Side-chain substitutions in a minibinder against THEM6

The target is Protein THEM6 from Erpetoichthys calabaricus: MDVSYFFRGLYVYARGHLRSPTSNILQEQTLGGRVLATDVDFFGHMNNGRYLRQCDLGRIDVNTRNGILKTAQALGANLVVGASTIRYRRSLKFLEPYKLRTRFIAWDDKAFYLEQRFLSARDGFVCAVMLCQQNVSRSTPDKIMQHLCKRKVESPDFPEELQHWIKYNTANSKKLKAEQEMEEKLD

The starting design is a 64-residue minibinder: DDSEEKLAELLEEMAEAALDDDPESFLDAGDEYMDNAGDNEEPVQIAVILAFMFLMKMKSKKKQ

Modelled complex:
């Protein structure tokens, strides 16, 4: 286990509880970062897997700041990553400062969908983009939003790229379910 | 060196902000502290301790 990563997660958690809650769940949150020696691969660029670790921190940040984490806990629910996809557009180099911006896009009956962007602090280029399906277990996004906002809240419209990714996920789940049912019938 | 001096200054700012019950100032200094801590585990652990002590202090005041 990376001890620094674990404690950085605890700091972000405490940070979210120390800040005033945002009134806008859709408000983008920003975490600063820098590509460290423990983040680089052999070529001196941020390892592809390390982006996902930083994205974990970004989700802790938004979920604590907007009240969703506290509300989920009050309802006995958990927030669990069900799927993610990341596109790498330009490598982040050793010691390159970056910003990780995290925002909620939309939600359906099962999950909140988030977008997370890595921007180079040197020139503002969007180096990587992640979409995350944050599943709600033992409750639903609508119940969380109703409890948090004290009224029924409709999800924003789903942007086109998110619709395409969800269609992929759905088609893949259907294929895997059909394969499992076929295997069970063949004994 | 200059790194250690910077961390010490930021830590002092965090402590002063906590005593003043000022979460925004605490986190402004804390975020910079975490940036300057880099891969060093001990400075990161110290910041976590201070943040949770401040959080517990604030929870204590709310219950009174």
């Amino acid at each position: 286990m990376d001890v620094s990563y674990f404690f950085r997660g605890l700091y972000v958690y405490a940070r979210g509880h120390l800040r005033s809650p945002t009134s806008n769940i859709l408000q983008e949150q920003t975490l600063g970062g820098r590509v460290l020696a423990t983040d680089v691969d052999f070529f001196g660029h941020m390892n592809n897997g390390r982006y996902l670790r930083q994205c974990d921190l970004g989700r802790i940040d938004v979920n604590t700041r907007n009240g969703i984490l506290k509300t989920a806990q009050a309802l006995g629910a958990n927030l669990v990553v069900g799927a993610s996809t990341i596109r790498y557009r330009r490598s982040l180099k050793f010691l390159e400062p970056y910003k990780l911006r995290t925002r909620f896009i939309a939600w359906d009956d099962k999950a909140f969908y988030l977008e997370q962007r890595f921007l180079s602090a040197r020139d503002g280029f969007v180096c990587a983009v992640m979409l995350c399906q944050q599943n709600v277990s033992r409750s639903t996004p609508d119940k969380i939003m109703q409890h948090l906002c004290k009224r029924k809240v409709e999800s924003p419209d789903f942007p086109e790229e998110l619709q395409h990714w969800i269609k992929y996920n759905t088609a893949n789940s259907k294929k895997l379910k059909a394969e499992q049912e076929m295997e069970e019938k063949l004994d | 060196d200059d790194s250690e001096e910077k961390l010490a200054e930021l830590l002092e700012e965090m402590a002063e902000a906590a005593l003043d019950d000022d979460p925004e100032s605490f986190l402004d200094a804390g975020d910079e502290y975490m940036d300057n801590a880099g891969d060093n585990e001990e400075p990161v652990q110290i910041a976590v301790i201070l943040a949770f002590m401040f959080l517990m202090k604030m929870k204590s005041k709310k219950k009174q």

The site is a helical stretch of the target from V3 to L18, plus the adjoining R19 and a patch around L36, A37 and T38. It mixes greasy and aromatic side chains with arginines. The binder meets it with helices 2 and 3 and the loop between them. All structures and outcomes here are computed predictions, with nothing measured. Each trial makes one substitution in the best binder so far, called the parent.

Trial 1 is A51W, in helix 3, where the alanine rests against target Y11. The variant is predicted to bind far worse. It has no reliable modelled pose, so there are no new contacts to read, but a tryptophan is probably too large for the space beside that tyrosine.

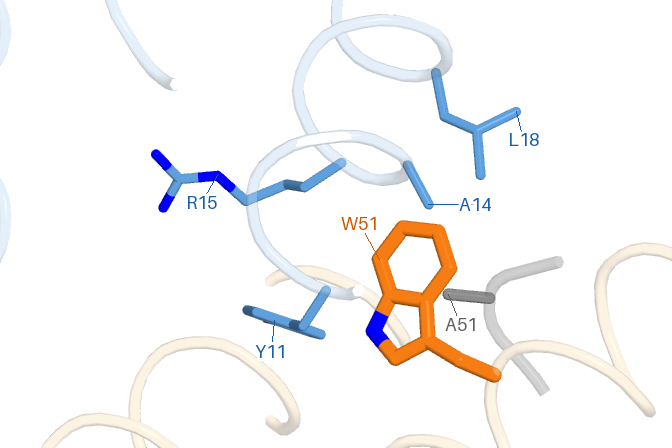
A51W with target Y11, A14, R15 and L18, showing the old side chain in gray, the new one in orange and target residues in blue. These views use one predicted model apiece and draw its polar contacts as dashes; the text goes by what most predictions agree on, which may be fewer bonds.

Trial 2, D28A, changes a helix 2 aspartate that has no steady partner on the target. In the prediction it looks like neither a better nor a worse binder than the parent, and it is not kept. Alanine finds no partner either, suggesting that this charge contributes little.

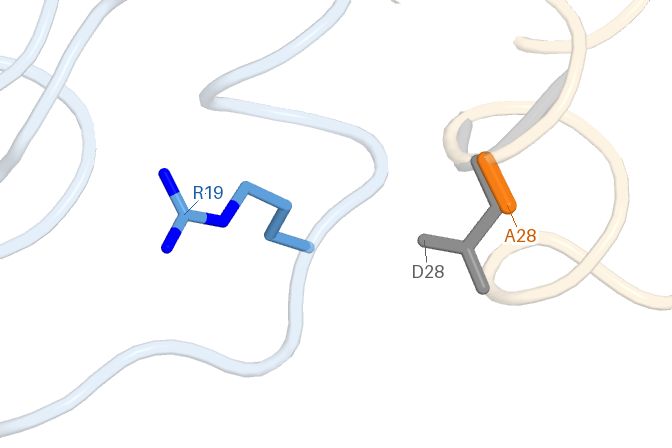
D28A with target R19.

Trial 3 is E12Q, at a helix 1 glutamate away from the interface. The change is predicted to help binding, and it becomes part of the parent. The glutamine also sits clear of the target, so the contacts do not explain the gain.

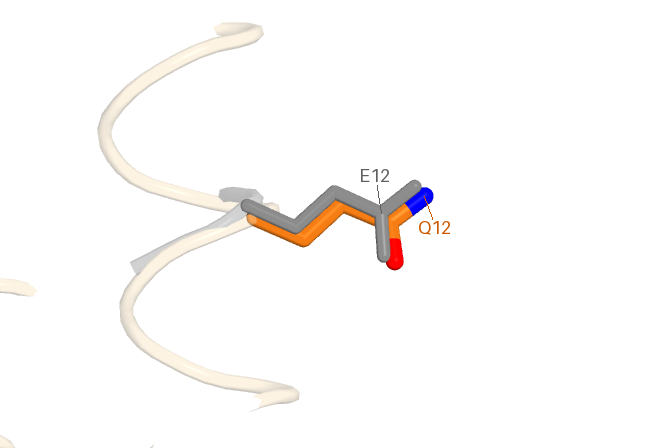
E12Q, with no target residue near enough to draw.

Trial 4, Q45H, replaces a helix 3 glutamine lying against target F7. The variant is expected to bind worse. Histidine still touches F7, and binder D35 gains a contact with target G32, but binder D39 loses its hydrogen bond to the backbone of target T38. The ring may shift the binder enough to disturb its loop.

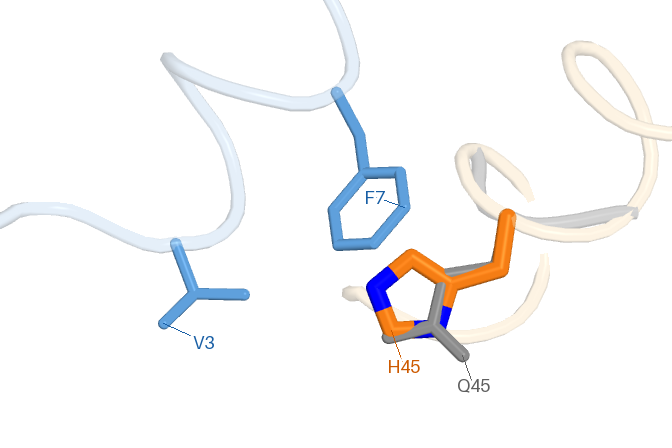
Q45H with target V3 and F7.

Trial 5 is L27D, in helix 2, where the leucine contacts target R15, L18 and R19. As modelled, this looks like a far worse binder than the parent. Aspartate forms a salt bridge with R19, which binder P23 now touches too, but the leucine's packing is gone. Binder D31 also loses its hydrogen bonds to target Y11 and its packing against R15. An ion pair seems a poor trade for nonpolar contact here.

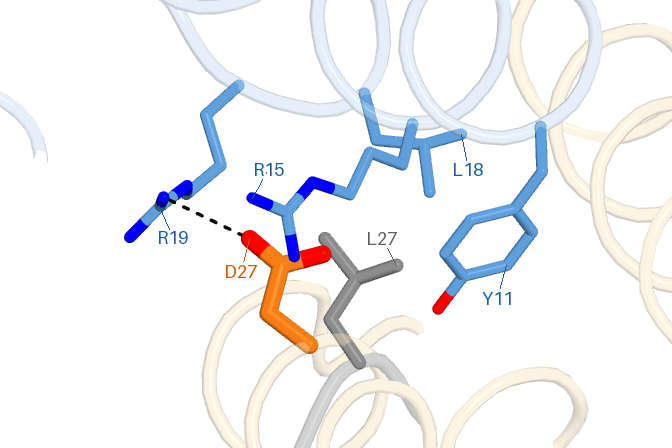
L27D with target Y11, R15, L18 and R19.

Trial 6, F52M, swaps out a helix 3 ring that spans target L10, Y13 and A14. The change hurts predicted binding. Methionine reaches only A14, and binder A47 comes away from target Y11. A flexible, narrow side chain probably cannot cover this patch as a broad ring does.

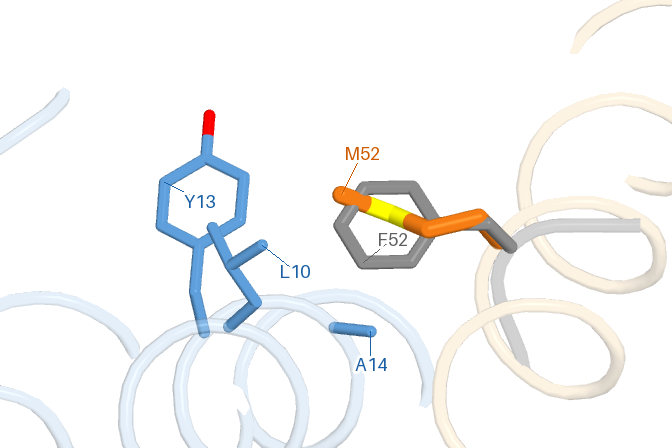
F52M with target L10, Y13 and A14.

Trial 7 is D31W. This helix 2 aspartate hydrogen bonds to target Y11 and lies against target R15, forming a salt bridge with it. The variant is predicted to bind far worse, and its position on the target is uncertain. Tryptophan removes the carboxylate and adds bulk, and either could be responsible.

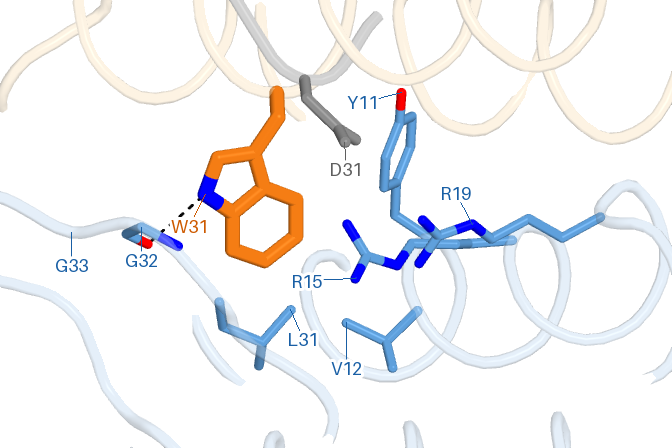
D31W with nearby target residues, including Y11, R15 and R19.

Trial 8, L55Y, changes a helix 3 leucine that sits against target H17 and L18. In the prediction it looks like a much worse binder than the parent. No dependable complex emerges, so it is only an inference that the longer, rigid ring and its hydroxyl fit poorly there.

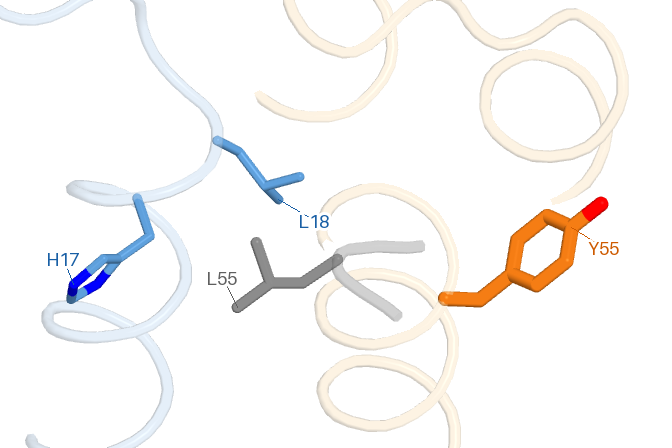
L55Y, laid onto the parent's pose, with target H17 and L18.

Trial 9 is E24V, at a helix 2 glutamate that forms a salt bridge with target R19. The change is about neutral for computed binding, and the parent keeps its glutamate. Valine makes no lasting contact, so the bridge appears dispensable, as ion pairs exposed to water often are.

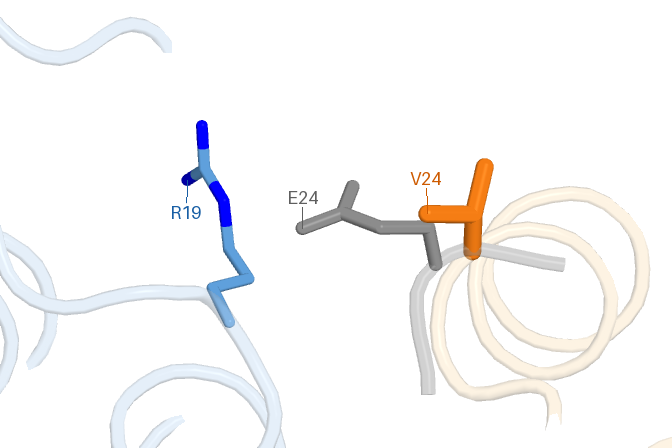
E24V with target R19.

Trial 10, V44Q, replaces a helix 3 valine touching target F7 and R8. The variant is predicted to bind better, making E12Q/V44Q the parent. Glutamine stays against F7 and now touches and hydrogen bonds to target S4. The R8 contact goes, as does the packing of binder A47 against target Y11. The longer side chain likely pays for this by bringing an amide within reach of the serine.

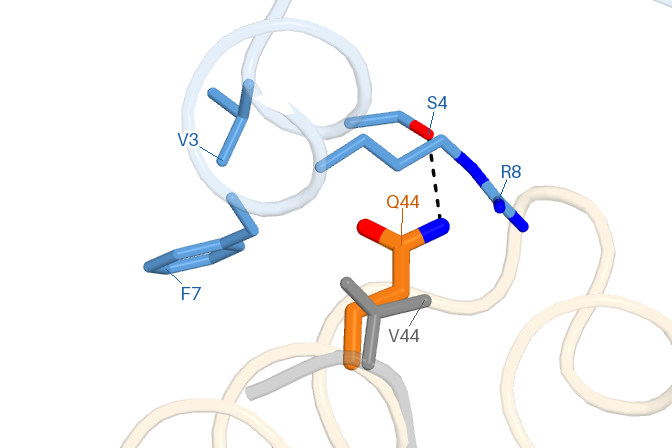
V44Q with target V3, S4, F7 and R8.

Trial 11, L27V, returns to the leucine against target R15, L18 and R19. As modelled, it looks like a better binder than the parent, so E12Q/L27V/V44Q goes forward. Valine touches both arginines but not L18, and binder D31 loses a salt bridge to target R19. Those losses do not explain an improvement. Considering leucine, aspartate and valine together, the position seems to prefer a compact nonpolar group against the arginine stems.

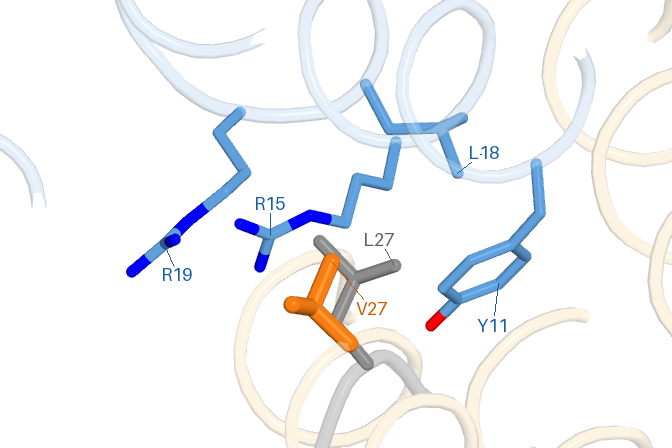
L27V with target Y11, R15, L18 and R19.

Trial 12 is A47R, at a helix 3 alanine that now only grazes target Y11. The change badly hurts predicted binding and leaves no trustworthy pose. A light contact need not mean spare room: arginine may crowd the tyrosine, or its charge may be unwelcome on an arginine-rich surface.

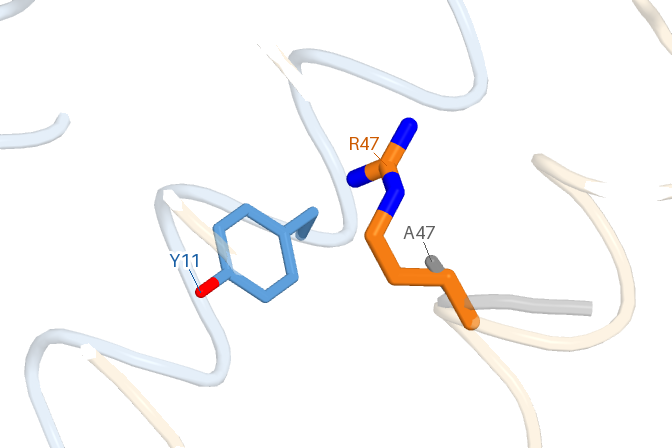
A47R with target Y11.

Trial 13, V48A, changes a helix 3 valine nestled among target F7, L10 and Y11. The variant is expected to bind far worse. Alanine keeps only F7, and binder Q44 loses its own contact with that ring, although binder V27 gains a backbone hydrogen bond to target Y11. Removing the methyl branches probably leaves the middle of the hydrophobic interface underfilled.

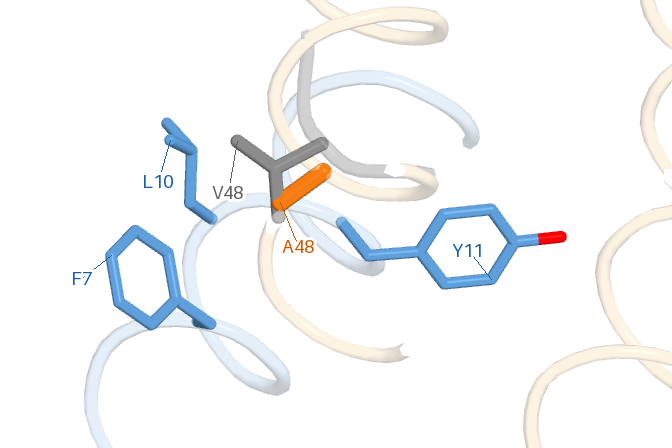
V48A with target F7, L10 and Y11.

Trial 14 is E41L, near the start of helix 3, where the glutamate touches target V3. In the prediction it looks like a far worse binder than the parent, with no well-defined placement on the target. The contacts do not account for this, since leucine should suit a valine neighbour. Possibly the glutamate stabilizes the start of its helix or complements the site's positive charge.

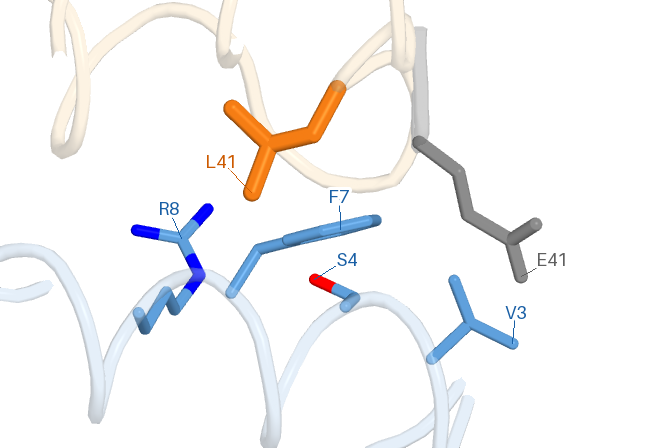
E41L with target V3, S4, F7 and R8.

Trial 15, A37Q, alters the end of helix 2, where alanine just brushes target R8. The change hurts computed binding severely. Glutamine also only brushes R8, while binder D35 loses its salt bridge to target R34 and binder D39 loses its hydrogen bonds to the backbone of target A37 and T38. The larger side chain may displace the neighbouring binder loop.

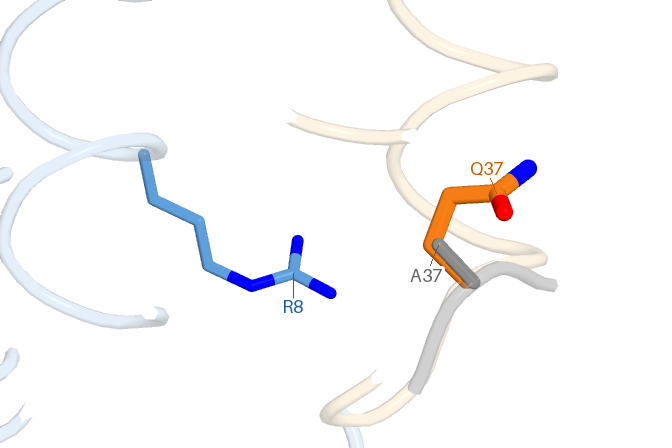
A37Q with target R8.

The best design overall is E12Q/L27V/V44Q, predicted to bind far better than the start, with a confidently modelled interface: DDSEEKLAELLQEMAEAALDDDPESFVDAGDEYMDNAGDNEEPQQIAVILAFMFLMKMKSKKKQ

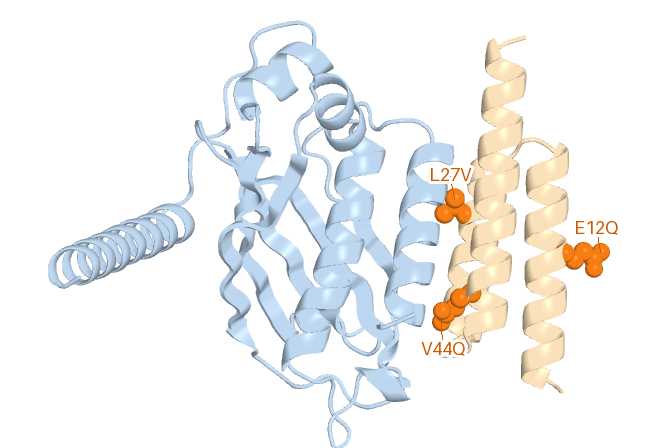
The whole final complex, with the target pale blue, the binder pale orange and the side chains of E12Q/L27V/V44Q as orange spheres.

The predictions favor a closely fitted hydrophobic face on binder helix 3: valine at 48 among target F7, L10 and Y11, an aromatic ring at 52 across target L10, Y13 and A14, and leucine at 55 against target H17 and L18. On helix 2, position 27 does best with a compact nonpolar side chain against target R15 and R19.

Around that face, they favor specific polar residues in the binder: aspartate at 31 for target Y11 and R15, glutamine at 44 for target S4, glutamine at 45 for target F7, and glutamate at 41. Binder D39 is never substituted, but its hydrogen bonding to the target backbone looks worth preserving, because it erodes in both Q45H and A37Q. Glutamine at binder position 12 is favored for no visible reason, while 24 and 28 tolerate losing their charge.

What the predictions disfavor is replacing the binder's alanines at 37, 47 and 51 with large residues, shrinking 48, removing the ring at 52 or adding one at 31 or 55, and trading the packing at 27 for a negative charge.